How does a protein grip a surface where greasy side chains sit among charges, hydroxyls and backbone groups that need hydrogen-bond partners? That was the problem posed by a patch of helix, loop and strand on an Lrp/AsnC family transcriptional regulator from Alphaproteobacteria. We will follow a ranked series of nanobody variants against it. Every structure and every shift in binding was computed, and none was checked by experiment.

The target had this sequence: MALVFVQFRCTPGQTYDVANAIWDREVVSELYSTSGDYDLIAKVYIPEDQDVGHYLSSRLFDIPGIQRTLTTMTFKAF

The nanobody began as this parent sequence: QVQLQESGGGLVQAGGSLRLSCAASGFTGLIVVMGWYRQAPGKEREFVAAIFSYGTIKYADSVKGRFTISRDNAKNTVYLQMNSLKPEDTAVYYCAALEHKDDLFTRYWGQGTQVTVSS

A model of the two together, with the target as the first chain:
């Protein structure tokens, strides 16, 4: 499994609805609301044989309240 | 300037057909998904269909077998063929596109086109 972090910018007023929808997809291991330019951050484990962009977009595109995401790849845990 | 231009909406009798088009322009990244959503008065915007750059197609259960999404990559244009239309298909239909550039995925929306299905 590869680990990535995904930050979500949501349509104003829809953050909790988006968070519930993301959680119901069973894609993320952890999901938090955040301050700053993004509204949510998720910890996501992705099968090693999967394209990260395809894995995420195919599972989350049907959530209309997601405006933008930023995916941060990881390489090594310490 | 990123733009999504929809066309093909209108009034049709139940059982009829319409074909929606959405042309994308102004993108500098890869368009990884194009698709359609709809919103009826007093309801939330709901997913209808999507076509991914890697070939996968997804439909909402309510439209499977009646709607067909397709894409002309040369024109960055997506189509929605809507057959066997029902009054409950009445909504504003929105084109959406997901752009991948660097580490960012950004969704863009069209202005919407009205589809009205009369009995």
């Amino acid at each position: 499994m590869a680990l990535v972090f995904v930050q979500f910018r949501c349509t104003p007023g829809q953050t909790y609805d988006v968070a519930n929808a993301i959680w119901d997809r069973e894609v993320v291991s952890e999901l938090y609301s955040t301050s700053g330019d993004y509204d949510l951050i998720a910890k996501v484990y992705i099968p090693e044989d999967q394209d990260v962009g395809h894995y995420l977009s195919s599972r989350l595109f049907d959530i209309p309240g997601i405006q933008r995401t930023l995916t941060t790849m990881t390489f090594k845990a310490f | 300037q990123v733009q999504l231009q929809e066309s093909g909406g209108g009034l049709v009798q139940a059982g009829g057909s319409l074909r929606l088009s959405c042309a994308a322009s102004g993108f500098t990244g890869l368009i990884v998904v194009m698709g359609w959503y709809r919103q009826a008065p007093g309801k939330e915007r709901e997913f209808v269909a999507a076509i991914f750059s890697y070939g996968t197609i997804k439909y909402a259960d309510s439209v499977k077998g009646r709607f067909t999404i397709s894409r002309d990559n040369a024109k960055n244009t997506v189509y929605l063929q809507m057959n066997s239309l029902k009054p409950e298909d009445t909504a504003v239909y929105y084109c959406a596109a997901l752009e991948h550039k660097d580490d960012l995925f950004t969704r863009y929306w069209g202005q919407g086109t009205q589809v009205t299905v009369s009995s």

The first variant combined A96L and L104W in CDR3. Binder Ala96 had only grazed target Phe61, while binder Leu104 had rested against target Arg68 and Leu70. The pair underperformed in silico, and no reliable bound arrangement emerged. Added bulk may have been the trouble, but neither mutation could be blamed alone.

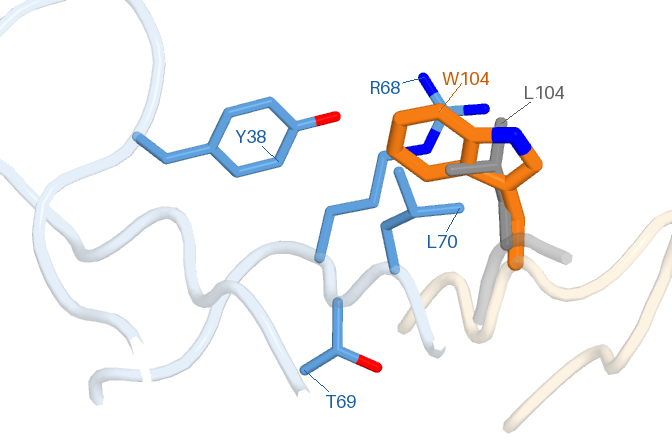
L104W is shown near target Arg68 and Leu70, with the old side chain gray, the new one orange and target residues blue. In every panel, a dashed line is a polar contact in that particular model; the text follows the consensus of the predictions, so the two can differ.

R107L replaced a CDR3 arginine that hydrogen-bonded to the backbone of target Phe61, Ile63 and Pro64, leaned on that proline, and paired its own backbone with target Gln67. The mutation was predicted to impair binding. The complex could not be modelled with confidence, plausibly because a leucine side chain donates no hydrogen bonds.

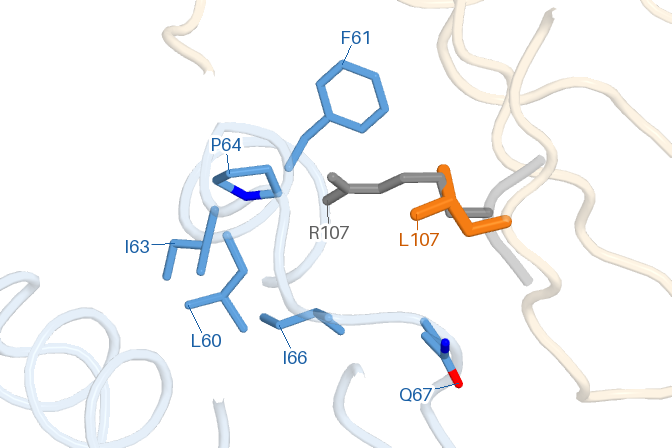
R107L is overlaid on the parent's pose beside target Phe61, Ile63, Pro64 and Gln67.

L104D put a carboxylate where the binder's leucine had lain against target Arg68 and Leu70. It was predicted to be deleterious, and the nanobody's placement became uncertain. An acid beside an arginine sounds attractive, but nonpolar packing probably mattered more here.

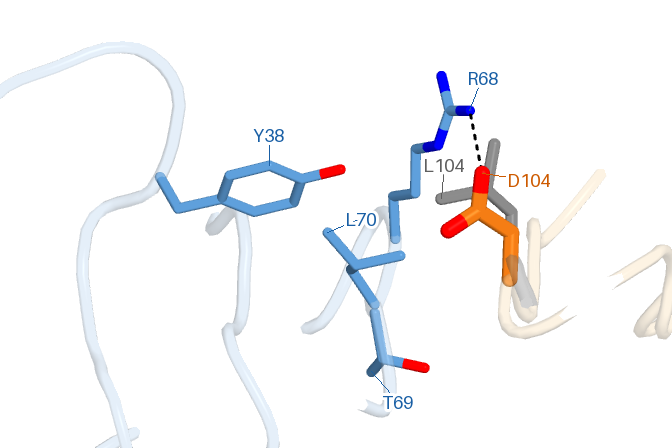
L104D is shown with target Tyr38, Arg68, Thr69 and Leu70.

R107T exchanged the binder's arginine, with its hydrogen bonds to the target loop, for a small polar residue. This variant underperformed the parent sequence in silico and gave no dependable pose. Threonine can donate a hydrogen bond, but it presumably lacked the reach.

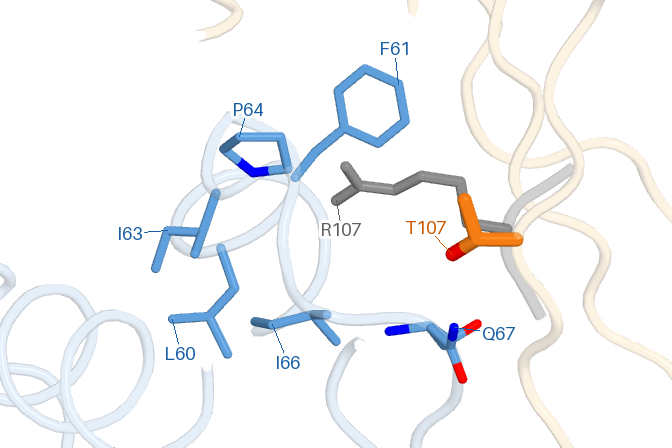
R107T is superimposed on the parent's pose near target Phe61, Ile63 and Pro64.

In CDR2, F52W enlarged a ring that sat against Ser57 and Ser58 of the target helix. The modelled interface improved greatly. Tryptophan kept those contacts, reached target His54 and Phe61, and hydrogen-bonded to target Ser57. Nearby, binder Thr56 gained a hydrogen bond to target His54, and binder Lys58 traded its bond to the backbone of target Ser58 for a salt bridge with target Asp62. A broad ring carrying an NH donor seemed well suited to this partly polar surface. The variant became the parent sequence.

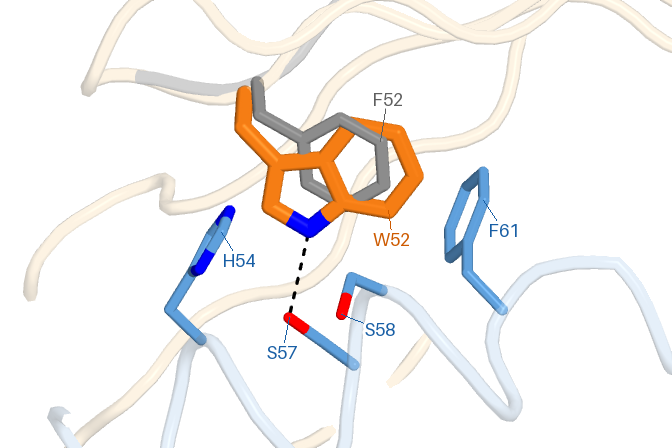
F52W is shown against target His54, Ser57, Ser58 and Phe61.

On that background, R107Y replaced the arginine, which now lay against target Phe61 and Pro64 as well as bonding to the loop backbone. The mutation was predicted to be strongly deleterious. Tyrosine touched target Phe61, Ile66 and Gln67 and kept the main-chain pairing, but the hydrogen bonds to the loop vanished, as did the contact of binder Trp109 with target Pro64. Aromatic packing apparently could not replace those bonds.

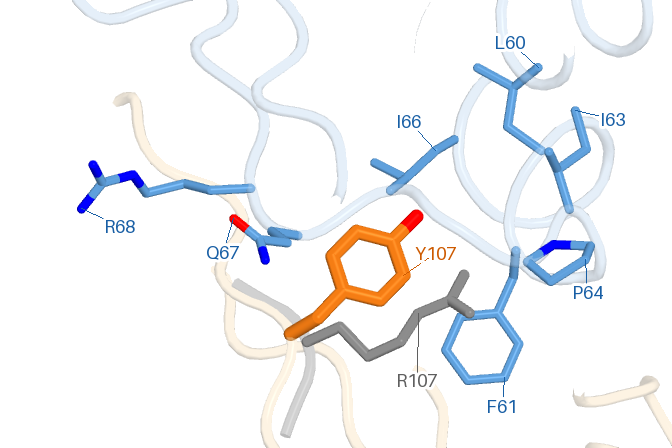
R107Y is shown among target Phe61, Pro64, Ile66 and Gln67.

D103R and R107A came together. Binder Asp103 had paired backbone to backbone with target Thr71, and binder Arg107 had held the target loop. In silico the variant underperformed by a wide margin, with no trustworthy pose. Losing the arginine at 107 was a likely cause, given the single mutations there, though the effect of D103R could not be separated.

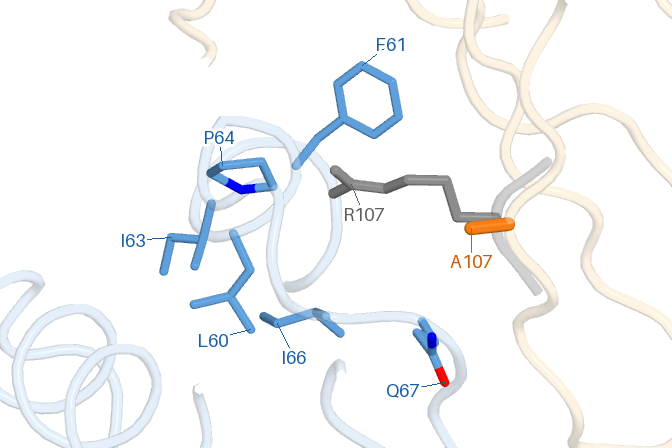
R107A is laid onto the parent's pose beside target Phe61, Ile63, Pro64 and Gln67.

F105L trimmed a CDR3 residue whose ring touched target Gly53 and whose backbone paired with target Thr69. It was predicted to be beneficial. Leucine kept only the backbone bond, but contacts appeared from binder Ala96, Leu98 and Arg107 to target Phe61, Ser57 and Gln67, respectively. Meanwhile binder Trp52 and Thr56 let go of target His54, and binder Arg107 lost its bond to target Pro64. The smaller residue may have let CDR3 settle differently, although this mixed exchange did not clearly explain the gain. F105L joined F52W in the parent sequence.

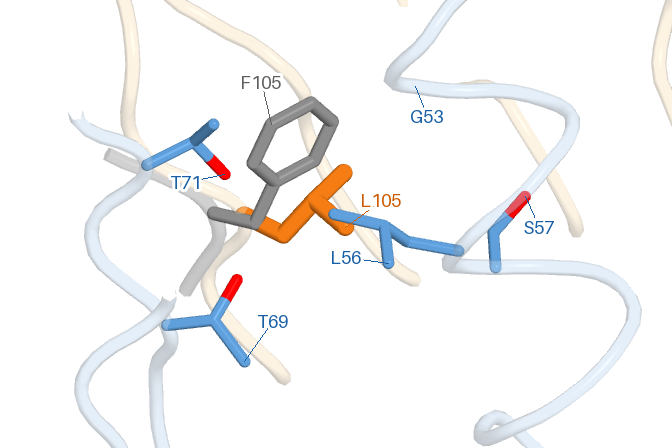
F105L is shown near target Gly53, Leu56, Ser57 and Thr69.

V33F enlarged a CDR1 valine, one of several binder residues gathered around target Phe61. The modelled interface deteriorated. The new ring still touched that phenylalanine, but the pose shifted, and binder Tyr37, Phe47 and Ala50 all lost their packing against it. The extra volume probably displaced the target's ring from its pocket.

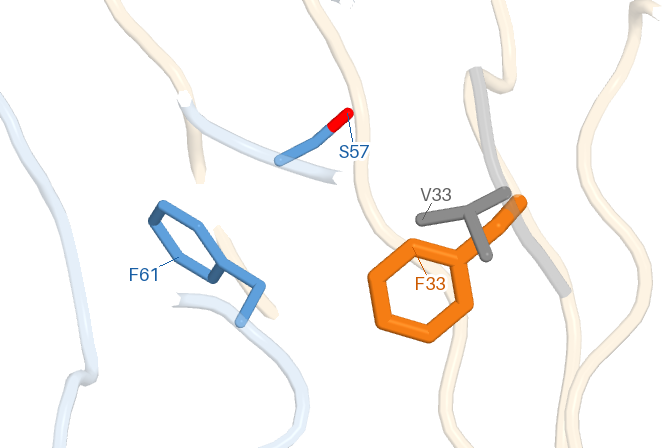
V33F is shown with target Ser57 and Phe61.

V33H put an imidazole in place of the same valine beside target Phe61. It was predicted to impair binding severely, and no convincing complex was obtained. Histidine is both larger and more polar than valine, so the two results together suggested a preference for a compact hydrophobic residue.

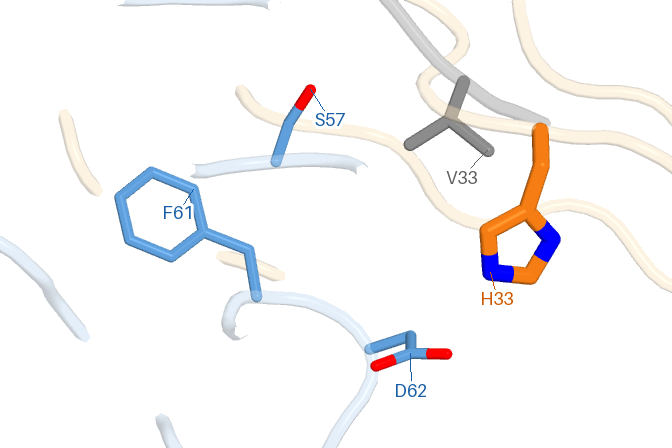
V33H is shown with target Ser57, Phe61 and Asp62.

R107V altered an arginine that, in this parent sequence, bonded to the backbone of target Phe61, Ile63 and Ile66 and both paired with and touched target Gln67. The variant underperformed heavily in silico. Valine retained only the contacts with target Gln67, and binder Tyr37, Phe47 and Trp52 no longer packed against target Phe61. The arginine's bonds may therefore have helped seat that ring too.

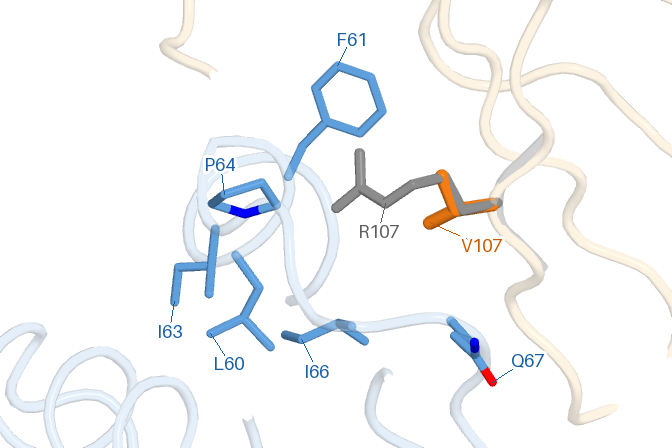
R107V is shown beside target Phe61, Ile63, Ile66 and Gln67.

A96I added bulk to a binder alanine that by now lay against target Phe61. The modelled interface deteriorated sharply. Isoleucine found no consistent contact, binder Leu98 slipped from target Ser57, and binder Arg107 stopped packing against target Gln67. Binder Lys58 swapped its salt bridge for the earlier backbone bond, while binder Trp52 regained target His54. Isoleucine was perhaps too large for the available space.

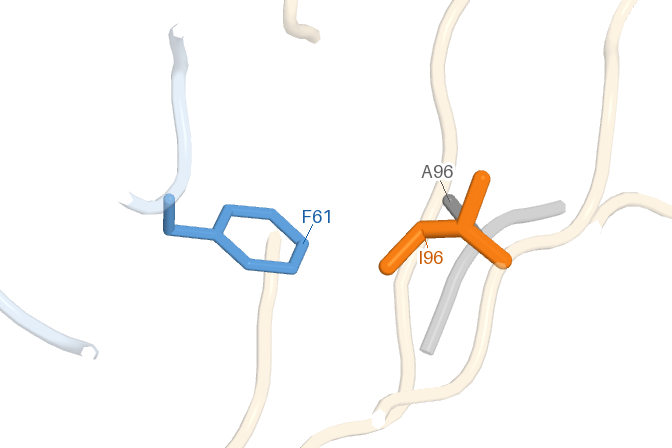
A96I is shown next to target Phe61.

G35H gave a side chain to a CDR1 glycine that had scarcely brushed target Phe61. It was predicted to be highly deleterious, leaving the binding mode unresolved. There was probably no room for a polar ring so close to the pocket.

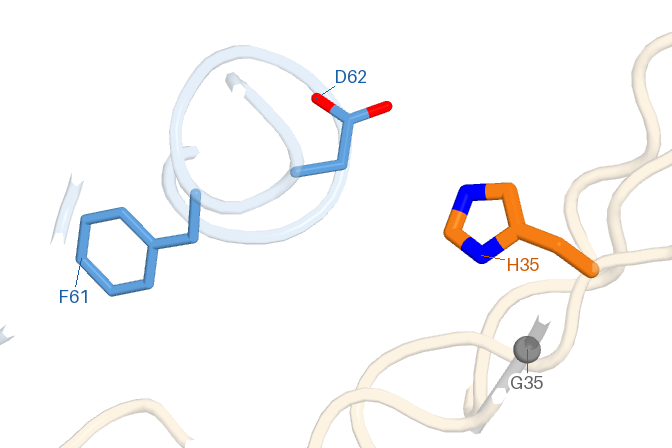
G35H is shown with target Phe61 and Asp62.

K58D reversed the charge of the CDR2 lysine that formed the salt bridge with target Asp62. Binding was predicted to be greatly impaired, and the nanobody could not be placed reliably. The simplest reading was that an attractive ion pair had become two repelling carboxylates.

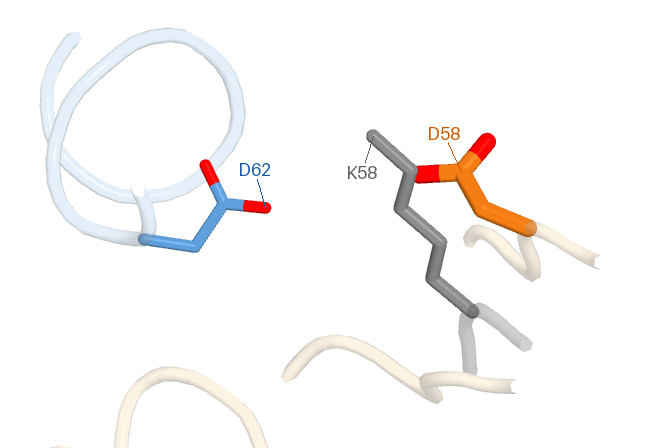
K58D is shown beside target Asp62.

M34W changed a CDR1 methionine that had only marginal contact with target Phe61. This variant underperformed in silico. Tryptophan was just as peripheral, yet binder Trp52 lost its contact with target Phe61. The effect was presumably indirect, through the nanobody's own packing.

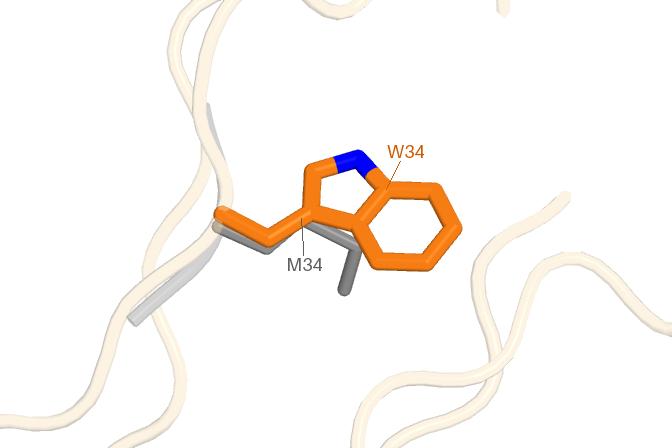
M34W is shown with no target residue close enough to be drawn.

A96V was paired with L105D. Binder Ala96 had touched target Phe61, and binder Leu105 had met target Thr69 only through its backbone. The pair outperformed the parent sequence in silico, and both mutations were kept. Each new residue preserved its predecessor's contact, and binder Trp52 and Thr56 re-engaged target His54. Packing was lost from binder Tyr37, Leu98 and Arg107 to target Phe61, Ser57 and Gln67, respectively. Valine may have fitted where the larger isoleucine had not, and a backbone contact could plausibly tolerate aspartate, but neither mutation was tested alone.

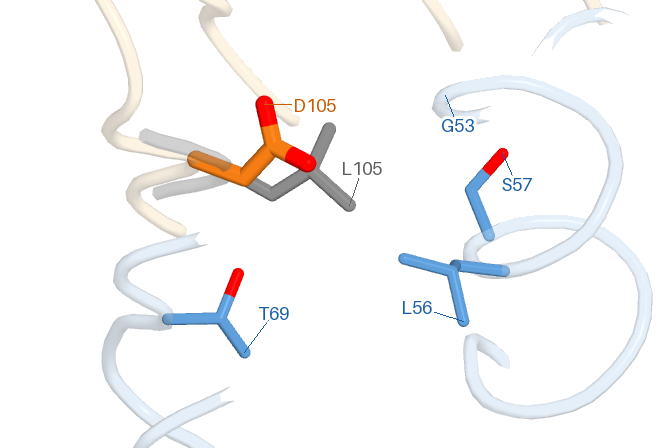
L105D is shown near target Gly53, Leu56, Ser57 and Thr69.

That variant, carrying F52W, A96V and F105D relative to the start, was the best of the series. It far outperformed the starting design in silico, and its interface was modelled with confidence.

Its sequence was: QVQLQESGGGLVQAGGSLRLSCAASGFTGLIVVMGWYRQAPGKEREFVAAIWSYGTIKYADSVKGRFTISRDNAKNTVYLQMNSLKPEDTAVYYCVALEHKDDLDTRYWGQGTQVTVSS

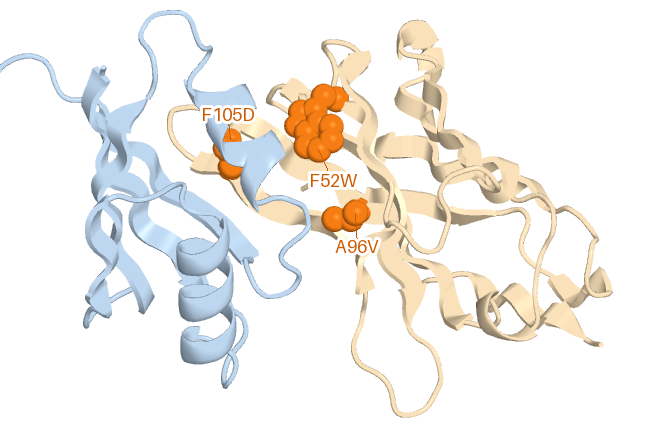
The whole final complex is shown with the target pale blue, the binder pale orange and side chains that differ from the start as orange spheres.

So what did this target want? The predictions favored a snug, largely hydrophobic pocket around target Phe61, lined by binder Val33, Phe47, Ala50, Trp52, Leu98 and an alanine or valine at 96. Against the target helix they favored tryptophan at binder position 52, flanked by binder Tyr54 and Thr56 on target His54. For the target loop, they favored an arginine at binder position 107 to bond with the backbone, and a lysine at 58 facing target Asp62. Along the target strand, binder positions 103, 105 and 107 paired through their main chains, with leucine preferred at 104 and no need for a ring at 105. What the predictions disfavored in the binder was ring-sized bulk at 33, 34 or 35, anything tried beyond valine's size at 96, an acid at 58 or 104, and every replacement tried for Arg107.